User: An arginine sits on a strand of my target, the iron-only hydrogenase system regulator from an unclassified Anaerotignum, possibly just one domain of it. How does this 86-residue minibinder meet that site?

Target: MSQAAIISVILKNPQESQSAFNAIVSEYHSTIQGRMGIPYKKGTIALISLIIVAQIDTINEFVGKVRNIENVVVNANIAEDNIN

Starting binder: MSRLEIILLVIASFVGLIPGLSEEEKEELLKKLVKKAKKVDKVDKKSKRFIIIVRKDLTPIIAPIGKEGKKKVNADNYYVEFKLPN

Advisor: The binder's third strand pairs with that strand, joining binder Glu81 to target Arg35 and binder Tyr79 to target Gly37. Binder Glu81 also forms a salt bridge with the arginine, while binder Arg49 and Val73 reach a neighbouring target helix. All structures and outcomes here are computed predictions, not measurements.

User: What do the substitutions A75L and E81D do?

Advisor: Predicted affinity decreases. Binder Ala75, in a loop, originally rests on target Pro14, and Glu81 holds target Arg35 and His29. With a bulkier loop residue and a shorter acid, no reliable pose emerges, and either could be responsible.

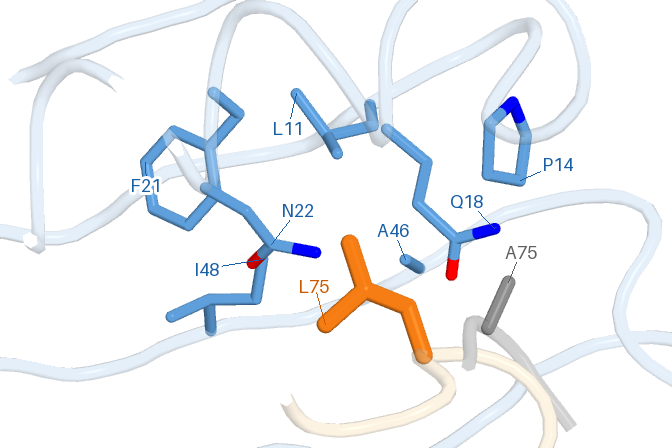
A75L is shown near target Pro14, Gln18 and Asn22, with the old side chain gray, the new one orange and target residues blue. Here and below, any dashes link polar atoms that lie close in one sampled model; some don't hold up in repeat predictions, and the text doesn't count them.

User: And D76E with Y79Q?

Advisor: This variant scores below the starting design. Binder Asp76 only grazes the target, whereas Tyr79 lies across target Arg35, Met36 and Gly37. Losing that broad ring may matter, but the variant's placement is too uncertain to tell.

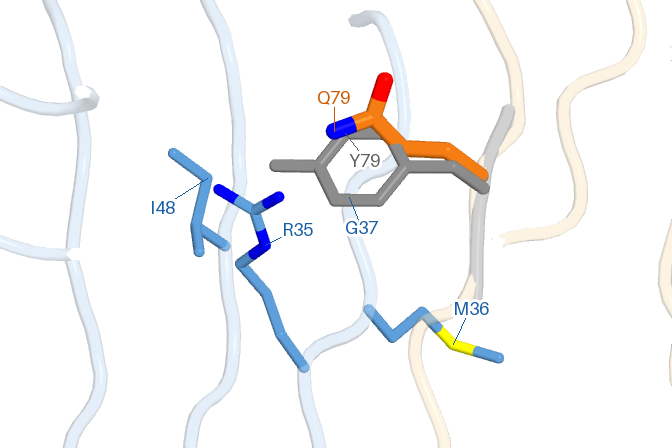
Y79Q appears beside target Arg35, Met36 and Gly37.

User: What about K36L and K70Q?

Advisor: Predicted binding is stronger, making this the incumbent, the best design so far. Binder position 36 has no stable target contact either way. In the third helix, Lys70 merely brushes target Ser26, but Gln70 packs against Val25, Ser26 and His29, and binder Lys67 also engages the latter two. A neutral amide may settle more easily near target Arg35, though the substitutions are not separated.

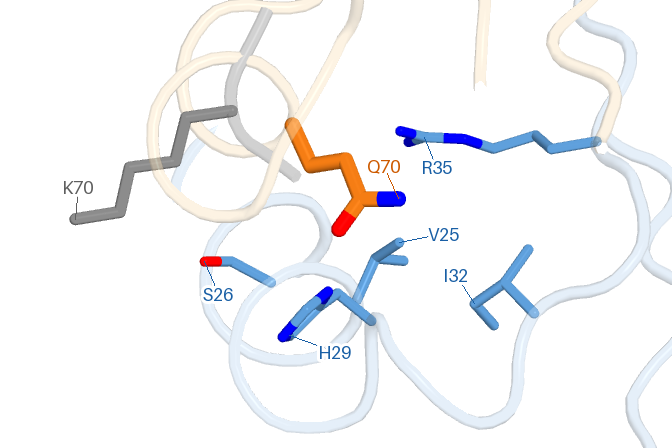
K70Q is drawn with target Val25, Ser26, His29 and Arg35.

User: Suppose the incumbent takes R49V and E81K.

Advisor: That is predicted to be very damaging, with no dependable pose. Binder Arg49 hydrogen-bonds to the backbone of target His29 and Ile32, which valine's side chain cannot do. Lysine at 81 replaces target Arg35's acidic partner with a like charge. Both are plausible causes.

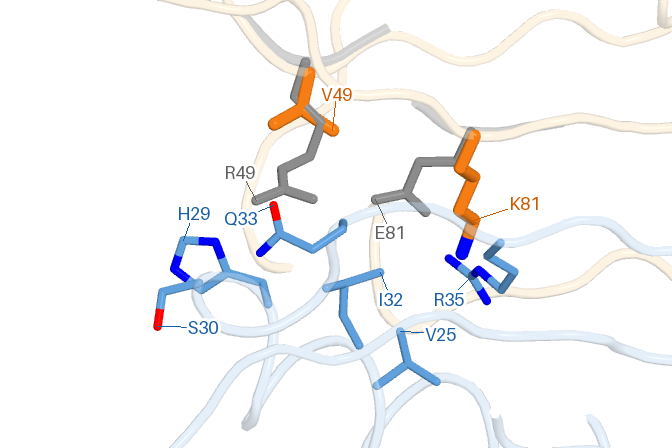
R49V and E81K are overlaid on the earlier pose, near target His29, Ile32 and Arg35.

User: How do K71E and V73I fare?

Advisor: They are predicted to be tolerated, without gain, so the incumbent stays. Binder Glu71 loses lysine's packing on target Ser26 and its backbone hydrogen bond to Asn22. Binder Gln70 picks up a bond to that asparagine, perhaps compensating, and Ile73 keeps valine's.

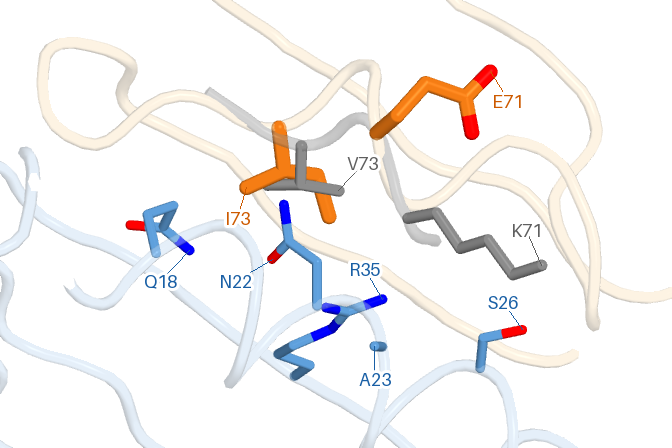
K71E and V73I are shown near target Asn22 and Ser26.

User: And E68H with Y79Q?

Advisor: Predicted affinity decreases sharply, and no trustworthy pose remains. Binder Glu68 hardly reaches target Ser26, while Tyr79 covers the target strand. Glutamine at 79 now features in two unfavorable variants, which casts suspicion on it without isolating it.

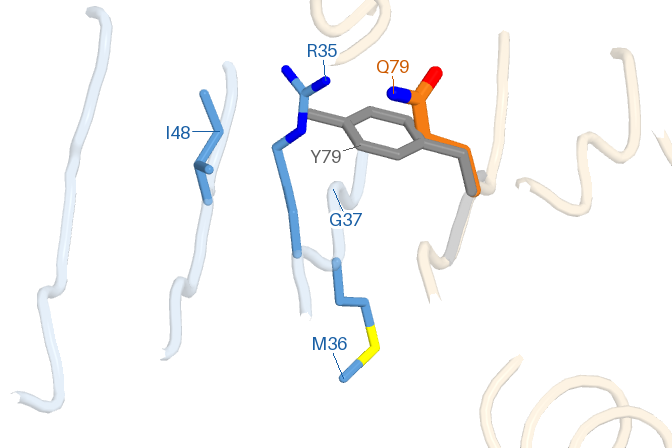
Y79Q is superimposed on the earlier pose beside target Arg35, Met36 and Gly37.

User: What happens with Q70E and Y79I?

Advisor: The variant scores far below the incumbent. It puts a charge where binder Gln70 packs on the target helix and swaps the flat Tyr79 ring for a branched side chain. Without a credible pose, their effects cannot be untangled.

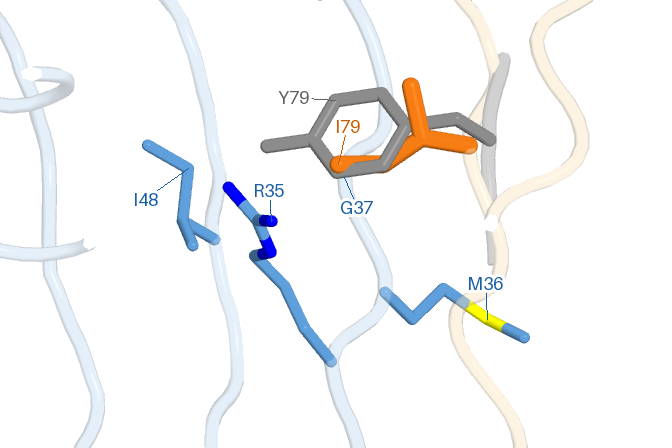
Y79I is pictured with target Arg35, Met36 and Gly37.

User: What about K71E with Y78H?

Advisor: The pair is predicted to be harmless but no better, and is not kept. Binder His78 packs on target Ile38 and Pro39 as tyrosine does, suggesting a smaller ring suffices. Binder Glu71 again loosens its hold on target Asn22 while Gln70 gains a bond there.

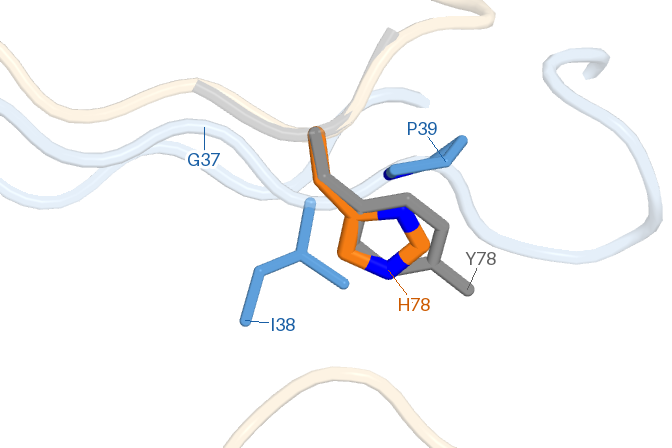
Y78H is shown against target Gly37, Ile38 and Pro39.

User: And G66T with E81D?

Advisor: This is predicted to be advantageous and becomes the incumbent. Binder Thr66 lightly touches target His29, where glycine has no steady contact. Binder Asp81 loses the salt bridge to target Arg35 but keeps the backbone pairing and packs against it. Binder Gln70, Val73 and Tyr79 all gain contacts with that arginine, which may outweigh the loss.

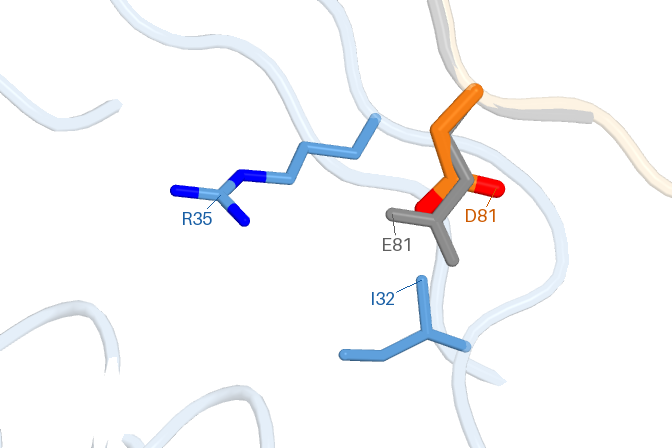
E81D appears next to target Ile32 and Arg35.

User: What do N74G and D76N do from there?

Advisor: Predicted binding is much weaker, with no convincing pose. Binder Asn74 only skims target Gln18, and Asp76 skims Pro39 and Gly43, so these contacts explain little. Glycine might make the loop too flexible.

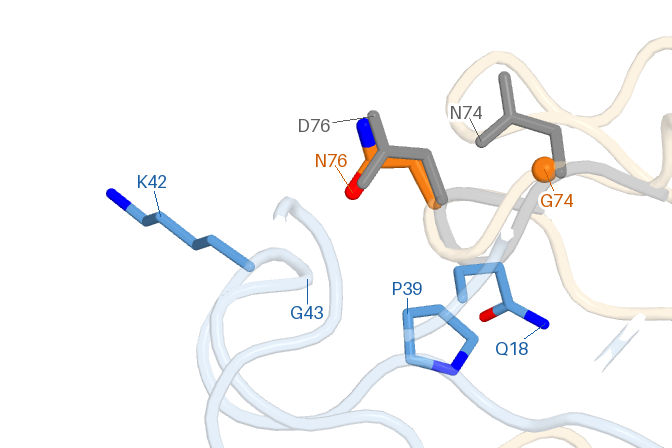
N74G and D76N are drawn near target Gln18, Pro39 and Gly43.

User: How about K71Y and V73P?

Advisor: They are predicted to be very harmful. Binder Tyr71 loses lysine's contact with target Ser26, and Pro73 keeps the bond to Asn22 but no longer packs on Arg35. Binder Lys67 also releases target Ser26, while Arg49 comes close to the like-charged target Arg35. A looser fit along the helix may outweigh the salt bridge that binder Asp81 gains.

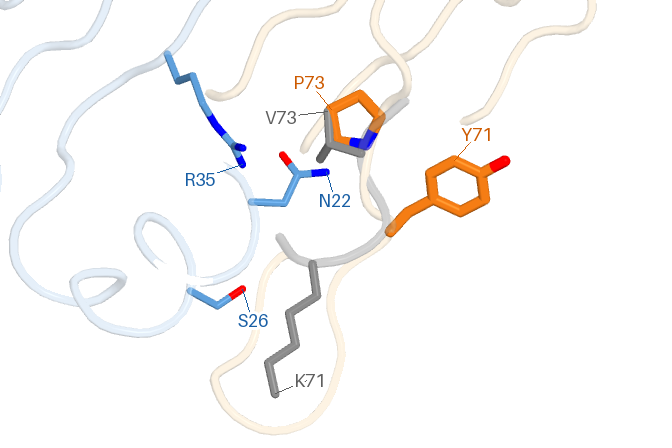
K71Y and V73P are shown with target Asn22, Ser26 and Arg35.

User: And D76Y with Y79I?

Advisor: Predicted affinity is essentially unchanged, so the incumbent stands. Binder Ile79 keeps the backbone pairing with target Gly37 but loses tyrosine's packing and its hydrogen bond to Arg35. Binder Tyr76 now packs on target Gly43, and Asp81 forms a salt bridge with Arg35, possibly making up the difference. The ring at 79 is therefore dispensable in this setting.

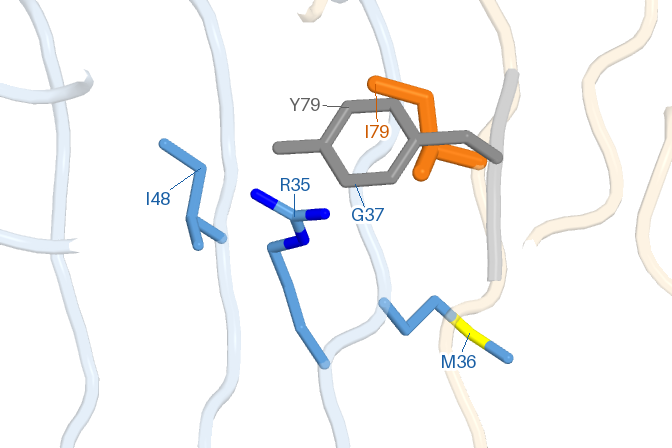
Y79I is seen alongside target Arg35, Met36 and Gly37.

User: What about N74V and Y79F?

Advisor: Predicted affinity decreases greatly. Binder Phe79 preserves the packing but lacks the hydroxyl that bonds to target Arg35, and binder Val73 slips off that arginine. Isoleucine lacks the hydroxyl too and is tolerated alongside Tyr76, so suspicion also falls on Val74. It just grazes target Gln18, as asparagine does, but its branching might strain the loop.

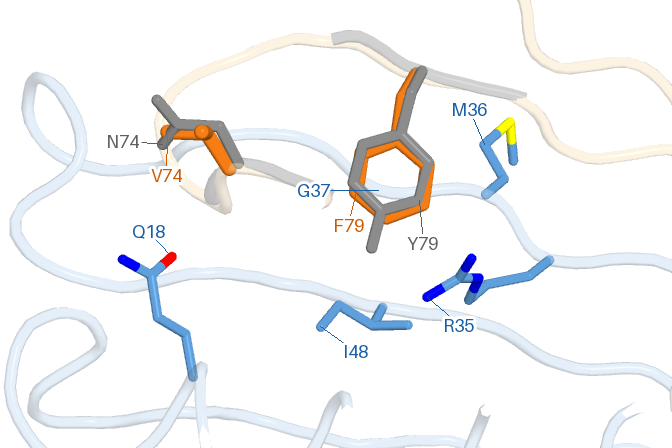
N74V and Y79F are pictured near target Gln18, Arg35, Met36 and Gly37.

User: And N74R with D81E?

Advisor: Predicted binding is much stronger, and this becomes the incumbent. Binder Glu81 combines a salt bridge, packing and backbone pairing at target Arg35, while Arg74 still only brushes Gln18. Binder Arg49 gains a bond to target Ser30's backbone and Ala75 packs on Pro14, though Lys67 and Gln70 shed some helix packing. The longer acid may suit this arrangement, but Arg74 could contribute indirectly.

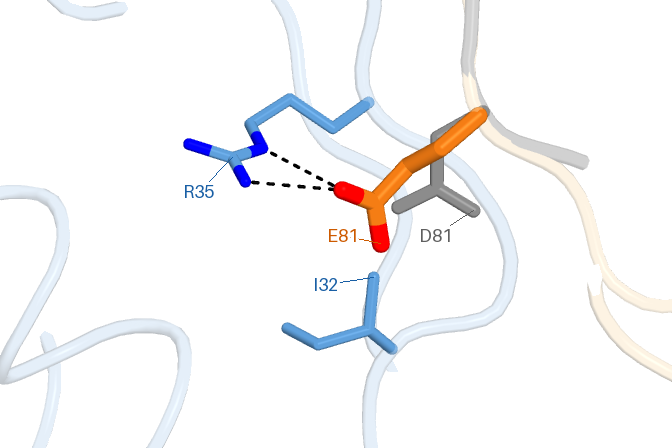
D81E is shown beside target Ile32 and Arg35.

User: What comes of K67N and A75Q?

Advisor: The variant scores below the incumbent. Binder Asn67 retains lysine's contacts with target Ser26 and His29. Binder Gln75 reaches target Leu11, Ala46 and Asn22 but leaves Pro14, and binder Arg49 loses its bond to Ser30. The larger residue at 75 may shift the fit despite its new contacts.

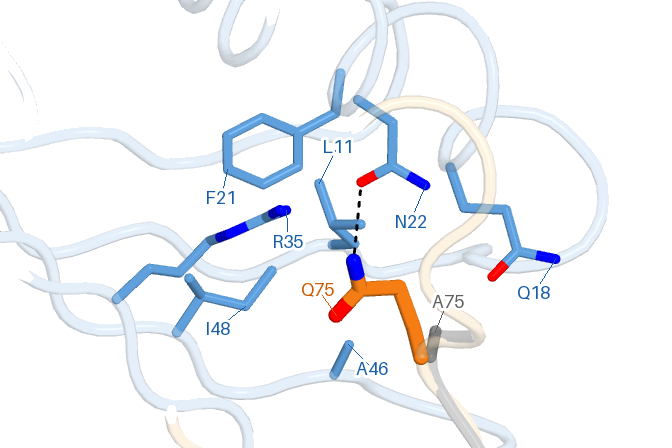
A75Q is drawn among target Leu11, Gln18, Asn22 and Ala46.

User: And E81D with F82R?

Advisor: This is predicted to be severely damaging, leaving no reliable pose. Binder Glu81 anchors target Arg35, while Phe82 scarcely touches Gln33 and Gly34. Aspartate appears in an earlier incumbent, so shortening the acid may not be the whole explanation. Arginine at 82 could disturb the binder's strand or fold.

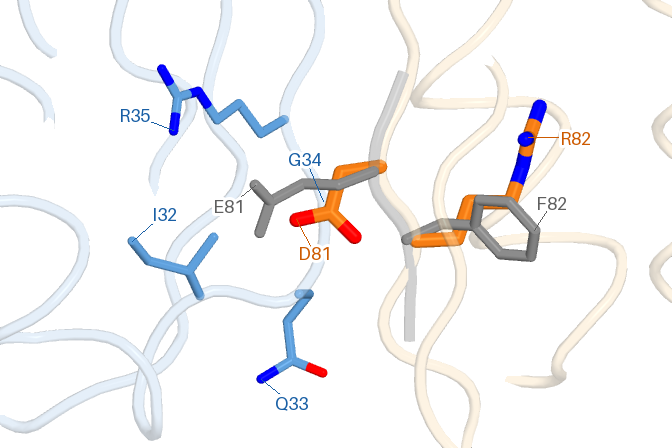
E81D and F82R appear near target Gln33, Gly34 and Arg35.

User: Which design comes out best?

Advisor: The one carrying K36L, G66T, K70Q and N74R, with Glu81 restored. Its predicted binding is far stronger than the starting design's, and its modelled interface is confident.

Final binder: MSRLEIILLVIASFVGLIPGLSEEEKEELLKKLVKLAKKVDKVDKKSKRFIIIVRKDLTPIIAPITKEGQKKVRADNYYVEFKLPN

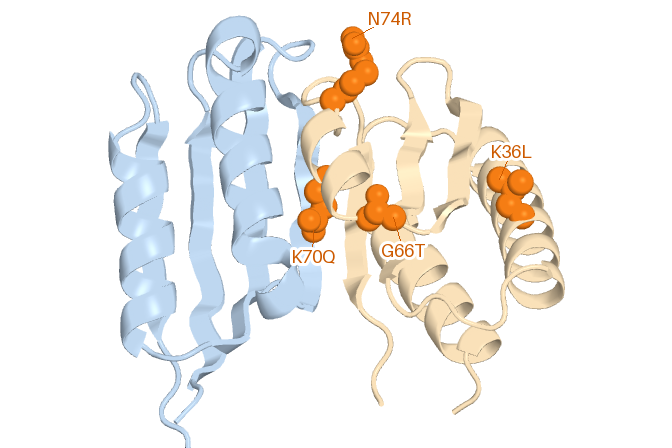
The final complex shows the target in pale blue, the binder in pale orange and side chains differing from the start as orange spheres.

User: So what does this target want from a binder?

Advisor: The predictions favor a strand pairing with target Gln33, Arg35 and Gly37 through binder positions 83, 81 and 79. They favor an acid at 81, glutamate in the best design, and tyrosine at 79, although isoleucine can pass with Tyr76. A ring at 78 covers target Ile38 and Pro39, and binder Leu17 and Val80 give Met36 hydrophobic partners.

Along the target helix, they favor binder Arg49 bonding to the backbone around His29, neutral Gln70 against Ser26 and His29, and backbone hydrogen bonds from 67, 71 and 73. Valine or isoleucine suits 73, and small Ala75 fits against target Pro14.

The substitutions to avoid, each seen only in combination, are glutamine at 79, glycine or valine at 74, larger residues at 75, Tyr71 with Pro73, arginine at 82, and Val49 with a positive charge at 81 facing target Arg35.